A tryptophan in a surface loop is the most distinctive residue of this site on CutA1, a divalent ion tolerance protein from Actinomycetes. A helix lies to one side of it and a pair of strands to the other. The binder is a helical miniprotein of 93 residues. None of these designs has been made or tested, so every structure and binding effect is a prediction.

Target: MCQVSDYVQVSTAAPSRDVAVELAQQAVGRRLAAGAQIVGPVTSVFWHLGEQGVGEEWQVLLYTTLARYPDLEACLHQAHPWTSPQVTAVPVVKGATGYLNWVSRTVDDA

Starting binder: SDYEEFLAAQARLFGRPYESPRFRDAFLRLMAGGEPVRDPEVREDIRASLEKARSYARRVVARMERELGPAARRNRRYRALRRVVREYSRVLQ

The two are predicted to dock like this:
Amino acid sequence: MCQVSDYVQVSTAAPSRDVAVELAQQAVGRRLAAGAQIVGPVTSVFWHLGEQGVGEEWQVLLYTTLARYPDLEACLHQAHPWTSPQVTAVPVVKGATGYLNWVSRTVDDA
Amino acid sequence: SDYEEFLAAQARLFGRPYESPRFRDAFLRLMAGGEPVRDPEVREDIRASLEKARSYARRVVARMERELGPAARRNRRYRALRRVVREYSRVLQ
């Protein structure tokens, strides 16, 4: 049986630091993520309407449980100023037990 | 021009779609009251993008009003987002 991590790191891209902070505060404030980190600016290379573009974006890194992920994804989609924002999750393969327990407690305390 | 400055502000606030030349050109014409966008893909992309950006702006404006009360009006971000709500509502009706 292939084990799936109970914890995920979720990322979404934001067009500005202010938007990134707003998304992080919404997700953490609703206890859909235990914490968030904002990394940026980063250079983004993308396609839009058949044209390649280059711009600046901010990555929002959010830490939560796999169980919370669907609600977190919905929250980010609803709160995001874009129609089709990046919202992706990668499994936390390993983490310090105390940290992971804190993540569980924080998002289960709704 | 005033519209060019407004467009630049949109790129700083909302980025990616406003940085696409096709979107940017169509957005500028729409804000100036020009002809409807003929390309259905561009027309729908603008409509959807403006609606999402306005929804975001409304939410943040409402939160700032709750947290800051009347002092919100002195906040630069608040004023910028209020303008988004007003201008996008006019063109989406």

At the start, the binder's first helix meets the target's tryptophan, W82. The following loop and second helix lie along the target's strands, from F46 to E57. The third helix reaches the target's H77 to T83 stretch and its helical E22. Each trial mutates the binder, beginning from the best design so far.

Trial 1, L13A+F14W+A48S+Y56L, makes for a much worse predicted binder. No reliable pose emerges, so only the old contacts can guide us. The binder's F14 rested against the target's P81, and its Y56 against V19, E22 and P81. Resizing both rings may spoil the fit around that proline, though the mutations cannot be judged separately.

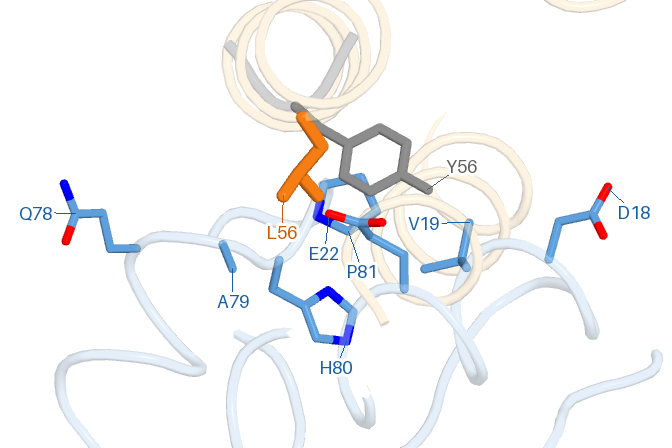
Y56L laid onto the earlier pose near the target's V19, E22 and P81, with the old side chain gray, the new one orange and target residues blue. Throughout, dashed lines are the polar contacts of just the one model drawn; the text counts only contacts that most of the models share.

In trial 2, R16T+K52Q is predicted to be detrimental to binding. The binder's loop residue R16 formed a salt bridge with the target's E57 and touched S44, F46 and W82, whereas threonine holds no lasting contact. Its K52 donated hydrogen bonds to the target backbone at H77, Q78 and H80, and glutamine keeps only the H80 bond. Length and positive charge plausibly matter at both positions.

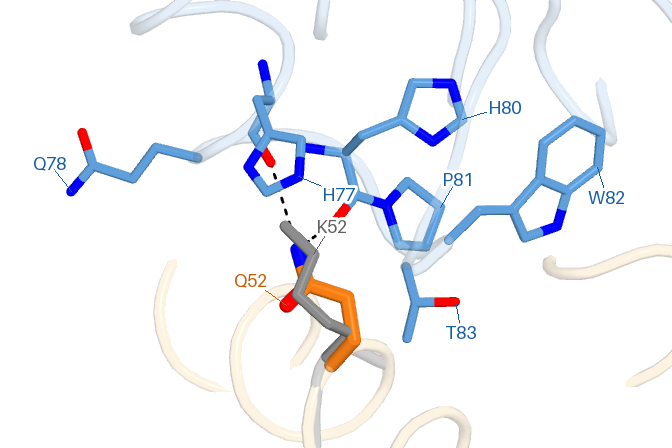
K52Q beside the target's H77, Q78, H80 and W82.

The L13N+E19V+K52E+R77E variant of trial 3 probably binds far less strongly, and it cannot be placed with confidence. Glutamate at binder position 52 cannot donate hydrogen bonds to backbone carbonyls as lysine did. R77E also reverses a charge that paired with the target's D18. Either could contribute.

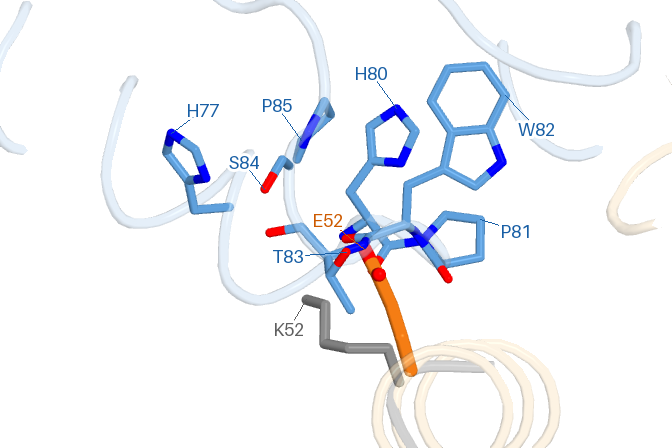
K52E laid onto the earlier pose near the target's H77, H80 and W82.

Trial 4, R22I+F23R, gives a worse predicted binder than the best design so far. In the second helix, R22 hydrogen-bonded to the backbone of the target's L49, while F23 leaned on that leucine. Both now lose L49, leaving isoleucine against the target's E51 and the new arginine grazing H48. The preceding binder loop loses its contacts with H48 too, suggesting that this whole edge loosens.

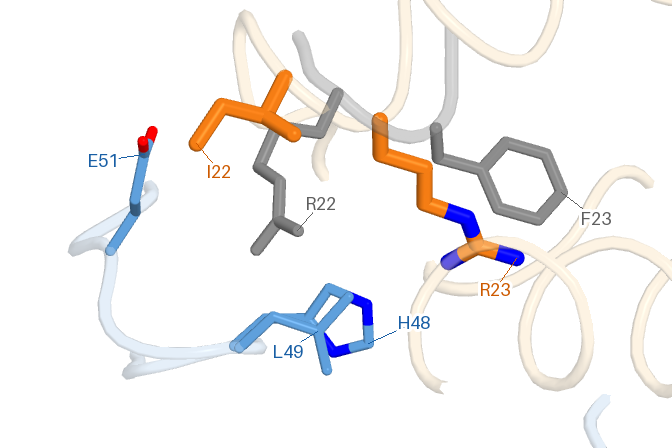
R22I+F23R beside the target's H48, L49 and E51.

Trial 5, F14M+S20T, makes for a better predicted binder, and both mutations are carried forward. Methionine gives up the phenylalanine's contact with the target's P81, and the backbone hydrogen bond to W82 passes to the binder's R12, which also settles against the target's P15 and S16. In the loop, threonine rests against the target's E51 without serine's hydrogen bond. The first helix may sit more comfortably, but these exchanges do not clearly explain the gain.

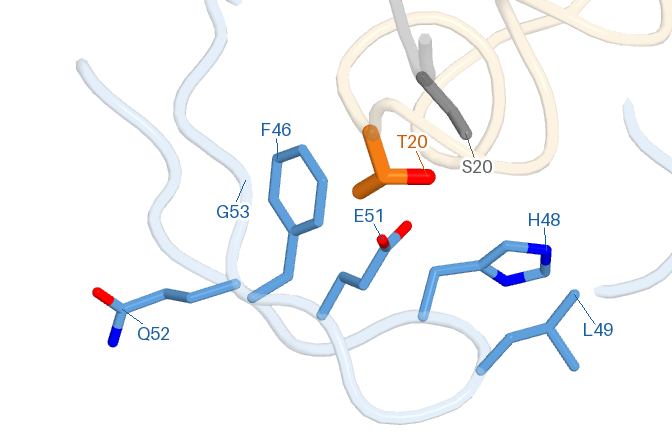
S20T near the target's F46, H48 and E51.

In trial 6, R12S+G15F+R16I+R77Y is predicted to be strongly detrimental. Serine only skims the target's P15 and S16 and loses the backbone bond to W82, while phenylalanine gains no real contact. The binder's R16 and R77 had salt bridges to the target's E57 and, in the current pose, E22. Their neutral replacements still touch the target, but probably cannot make up for the lost charge pairs.

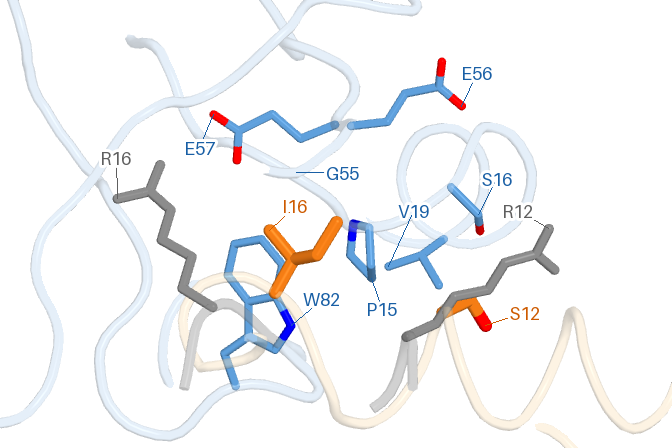
R16I and R12S near the target's P15, S16, E57 and W82.

The R12Q+M14L variant of trial 7 probably binds about as strongly as the best design so far, and is not kept. Glutamine preserves the contact with the target's P15 and the backbone bond to W82, so binder position 12 seems not to need a charge. Leucine, like methionine, merely brushes W82.

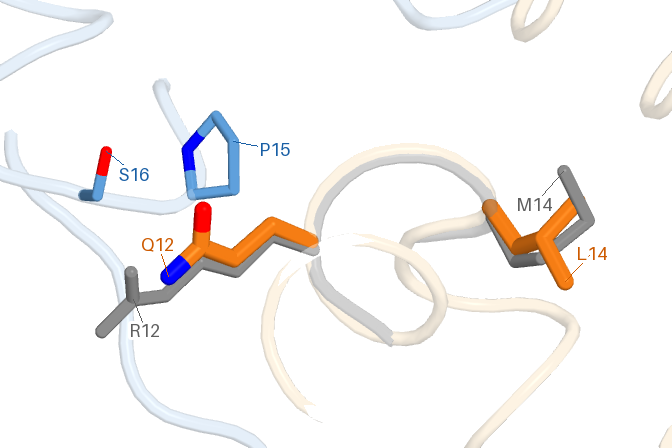
R12Q+M14L, with the target's P15 and S16.

Trial 8, E19G+R22A, yields a worse binder in the prediction. Glycine leaves no side chain to lie against the target's F46. Alanine keeps the main-chain hydrogen bond to the target's E51, but loses arginine's packing there and its bond to L49. Both mutations remove reach along the strands, a likely cost.

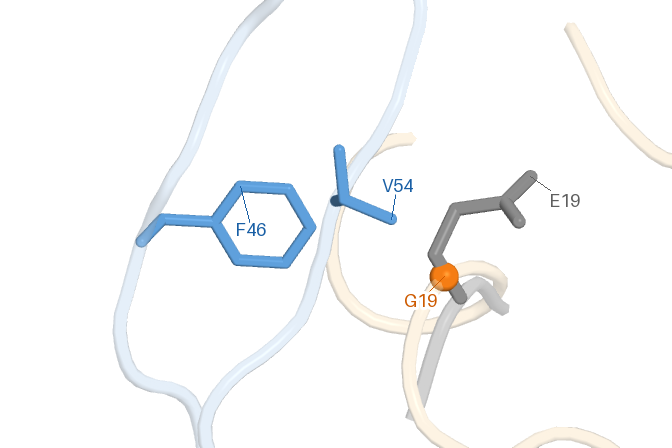
E19G beside the target's F46 and V54.

Trial 9, R12F+E41D, makes for a worse predicted binder. Phenylalanine touches the target's P15 and V19 and retains the backbone bond to W82, although the binder's L13 leaves P81. In the third helix, aspartate is one carbon shorter than glutamate and no longer holds against the target's L49. Either lost contact might account for the decline.

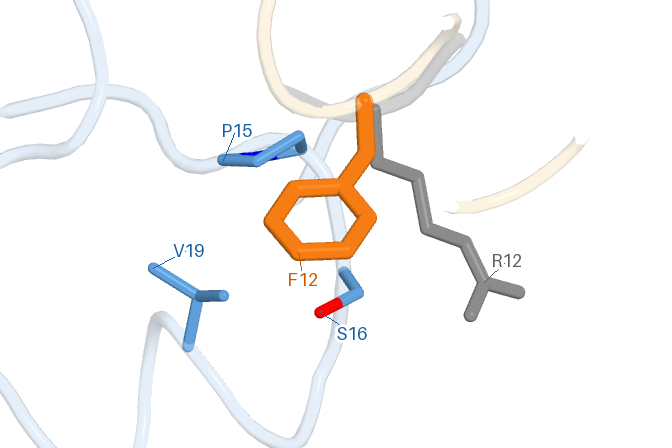
R12F near the target's P15, S16 and V19.

In trial 10, G15E+R22N+Y56R+R77Y is expected to be very detrimental, and the modelling finds no dependable pose. The binder's Y56 had set its ring against the target's P81 and hydrogen-bonded to E22, a combination that flexible arginine may struggle to copy. The arginines that reached the target's L49 backbone and E22 are gone as well, so the cause remains open.

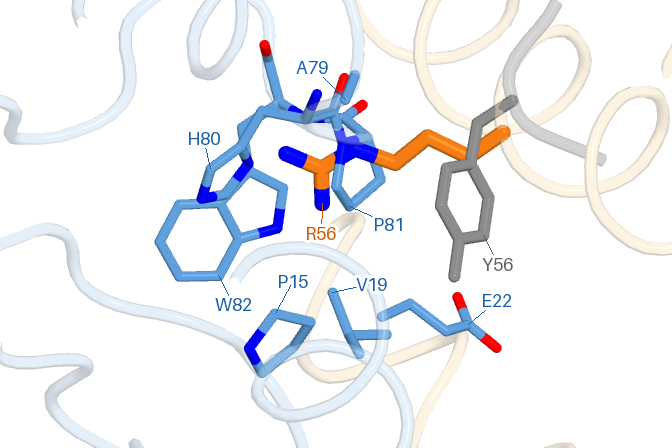
Y56R laid onto the earlier pose among the target's V19, E22 and P81.

The R12Q+R16E+K52L+R59L variant of trial 11 probably binds much less strongly, with no trustworthy pose. R12Q was tolerated in trial 7, which points to the others. R16E would face the target's E57 with a like charge. Leucine side chains cannot replace the hydrogen bonds that the binder's K52 and R59 gave to the target backbone between H77 and W82.

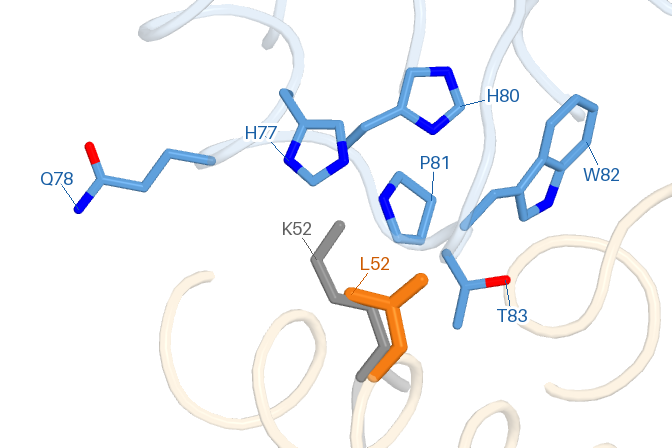
K52L laid onto the earlier pose near the target's H77, H80 and W82.

Trial 12, A8E+R12Q+D45T+V60K, gives a better predicted binder than the best design so far, and all four mutations are carried forward. In the third helix, valine hardly reached the target's E22, whereas lysine forms a salt bridge with it. That is the most plausible source of the gain, though no variant isolates it. Glutamine keeps the target's P15 and W82, threonine gives up a hydrogen bond to H48, and binder position 8 stays clear of the target.

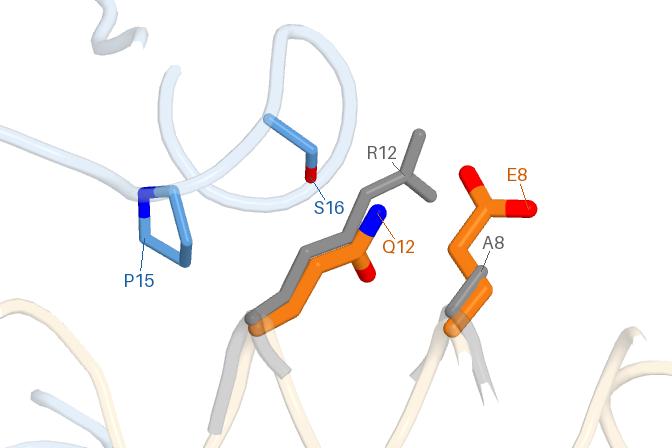
R12Q and A8E, with the target's P15 and S16.

Trial 13, E19T+S49Y, makes for a worse predicted binder. Threonine trades the target's F46 for V54. Tyrosine, in the third helix, adds both packing and a hydrogen bond to the target's W82, but the binder's Q12 and L13 slip off P15 and P81 respectively. The new ring may displace the first helix, so an added contact need not be a net gain.

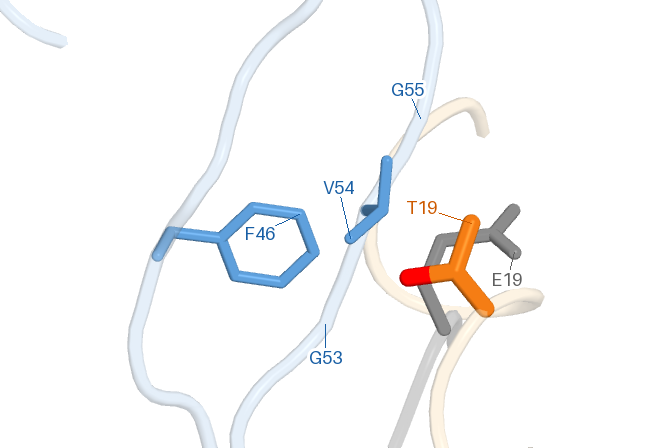
E19T near the target's F46 and V54.

In trial 14, L13V+E41I+R59S+K60E is predicted to be highly detrimental. K60E turns the salt bridge with the target's E22 into a meeting of like charges, consistent with the reading of trial 12. Serine also loses arginine's bond to the target's Q78 backbone, and valine and isoleucine only graze P81 and L49, respectively.

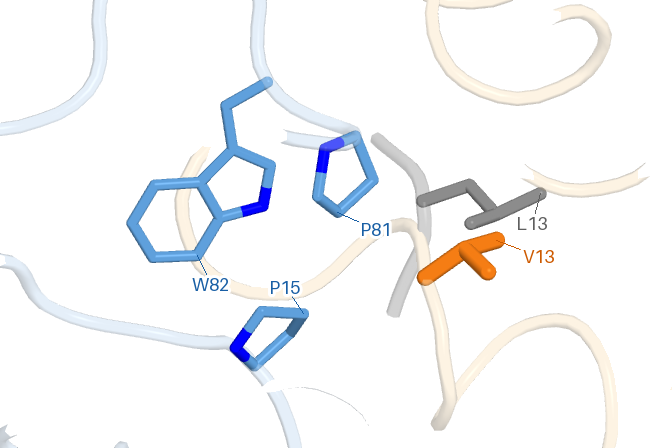
L13V beside the target's P15, P81 and W82.

The Q12F+T20Y variant of trial 15 probably binds far less strongly, and its placement is uncertain. Phenylalanine at binder position 12 still allowed a pose in trial 9, so suspicion falls on tyrosine, which is much bulkier than the threonine that sat against the target's E51. The surrounding sequence has changed since then, making this inference tentative.

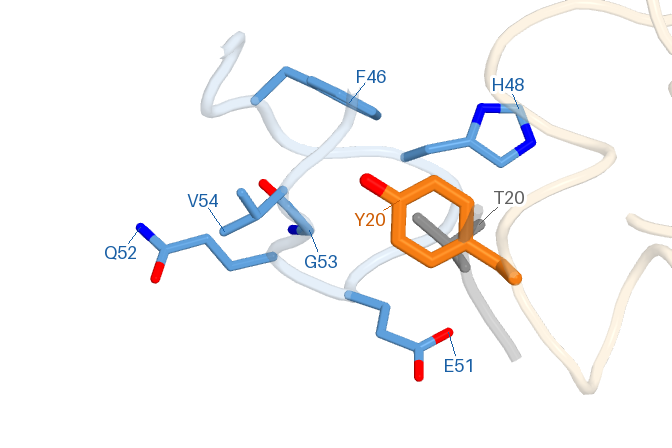
T20Y laid onto the earlier pose near the target's F46, H48 and E51.

Trial 16, E19F+R22L+E41Q+Y56F, produces a worse predicted binder. Phenylalanine at binder position 56 keeps the target's P81 but lacks the hydroxyl that bonded to E22. Leucine likewise keeps the target's E51 but loses the bond to L49. The ring at binder position 19 scarcely meets F46, while glutamine preserves the contact with L49. Hydrophobic bulk seems a poor substitute for these polar side chains.

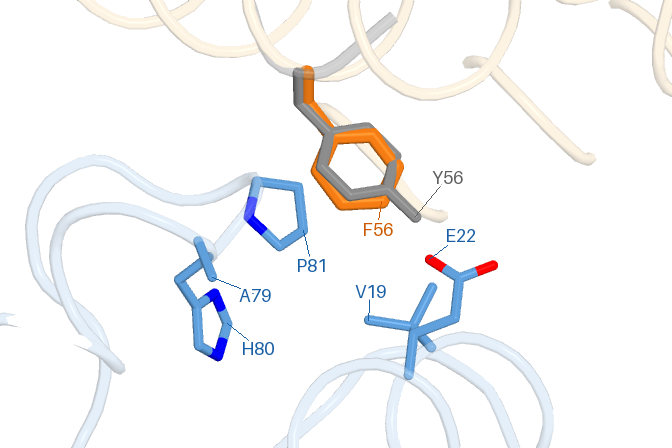
Y56F among the target's V19, E22 and P81.

Trial 17, R16N+P17T+E19H+T20Y, makes for a far worse predicted binder. Asparagine touches the target's H48 but abandons F46 and the salt bridge to E57, and binder positions 17 and 19 lose their hold. Tyrosine spreads over the target's F46, H48 and E51, yet the binder's P21 and R22 no longer rest against E51. The ring can be accommodated here, but apparently does not compensate for the disrupted loop.

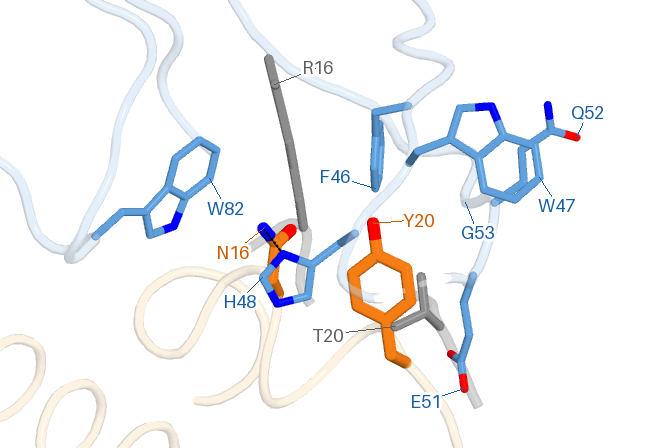
T20Y and R16N near the target's F46, H48, E51 and W82.

In trial 18, L13P+R16K+F23K+A53T is expected to be severely detrimental, and no convincing pose is found. Proline could distort the first helix where L13 met the target's P81. Lysine keeps the charge that faced the target's E57 but lacks arginine's flat end group. Binder positions 23 and 53 had only glancing contacts, though mutations there could still affect the fold.

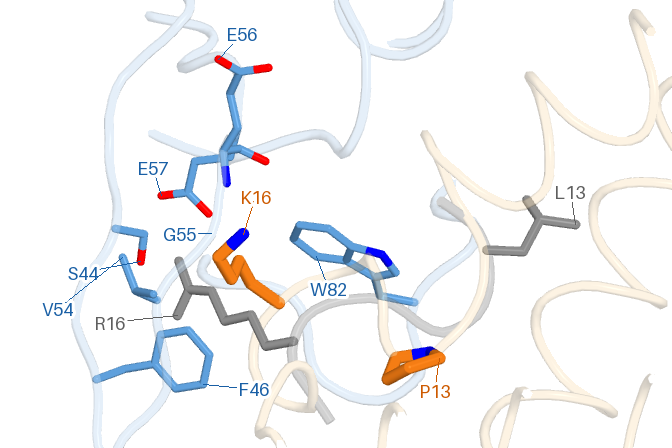
R16K and L13P laid onto the earlier pose near the target's F46, E57 and W82.

The best design overall comes from trial 12 and carries A8E+R12Q+F14M+S20T+D45T+V60K. It is predicted to bind far better than the starting design, with a confidently modelled interface.

Final binder: SDYEEFLEAQAQLMGRPYETPRFRDAFLRLMAGGEPVRDPEVRETIRASLEKARSYARRKVARMERELGPAARRNRRYRALRRVVREYSRVLQ

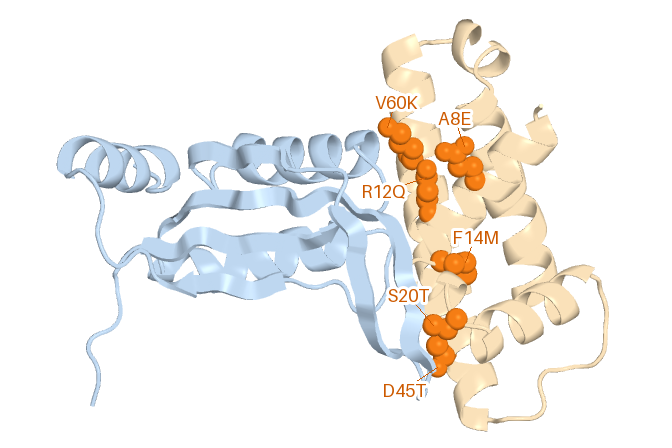
The whole final complex, with the target pale blue, the binder pale orange and side chains that differ from the start as orange spheres.

Because every trial combines mutations, the preferences at single positions are inferences. Around the target's W82, the predictions favor long, positive hydrogen-bond donors: binder K52 for the backbone at H77, H80 and W82, and R59 for that of Q78. Binder L13 and Y56 cover the target's P81, while glutamine or arginine at position 12 lies against P15 and bonds through its main chain to W82. The target's E22 is best met by the Y56 hydroxyl and the positive charges of K60 and R63.

Along the strands, the predictions favor binder R16 for the target's E57 and F46, P17 for H48, and E19 for F46. A compact T20, together with P21 and R22, suits the target's E51, while R22 and the full length of E41 reach L49. They disfavor acidic residues facing the target's E22, E57 or backbone carbonyls, shortening or neutralizing the long donors, and new aromatic rings at binder positions 12, 19, 20 and 49.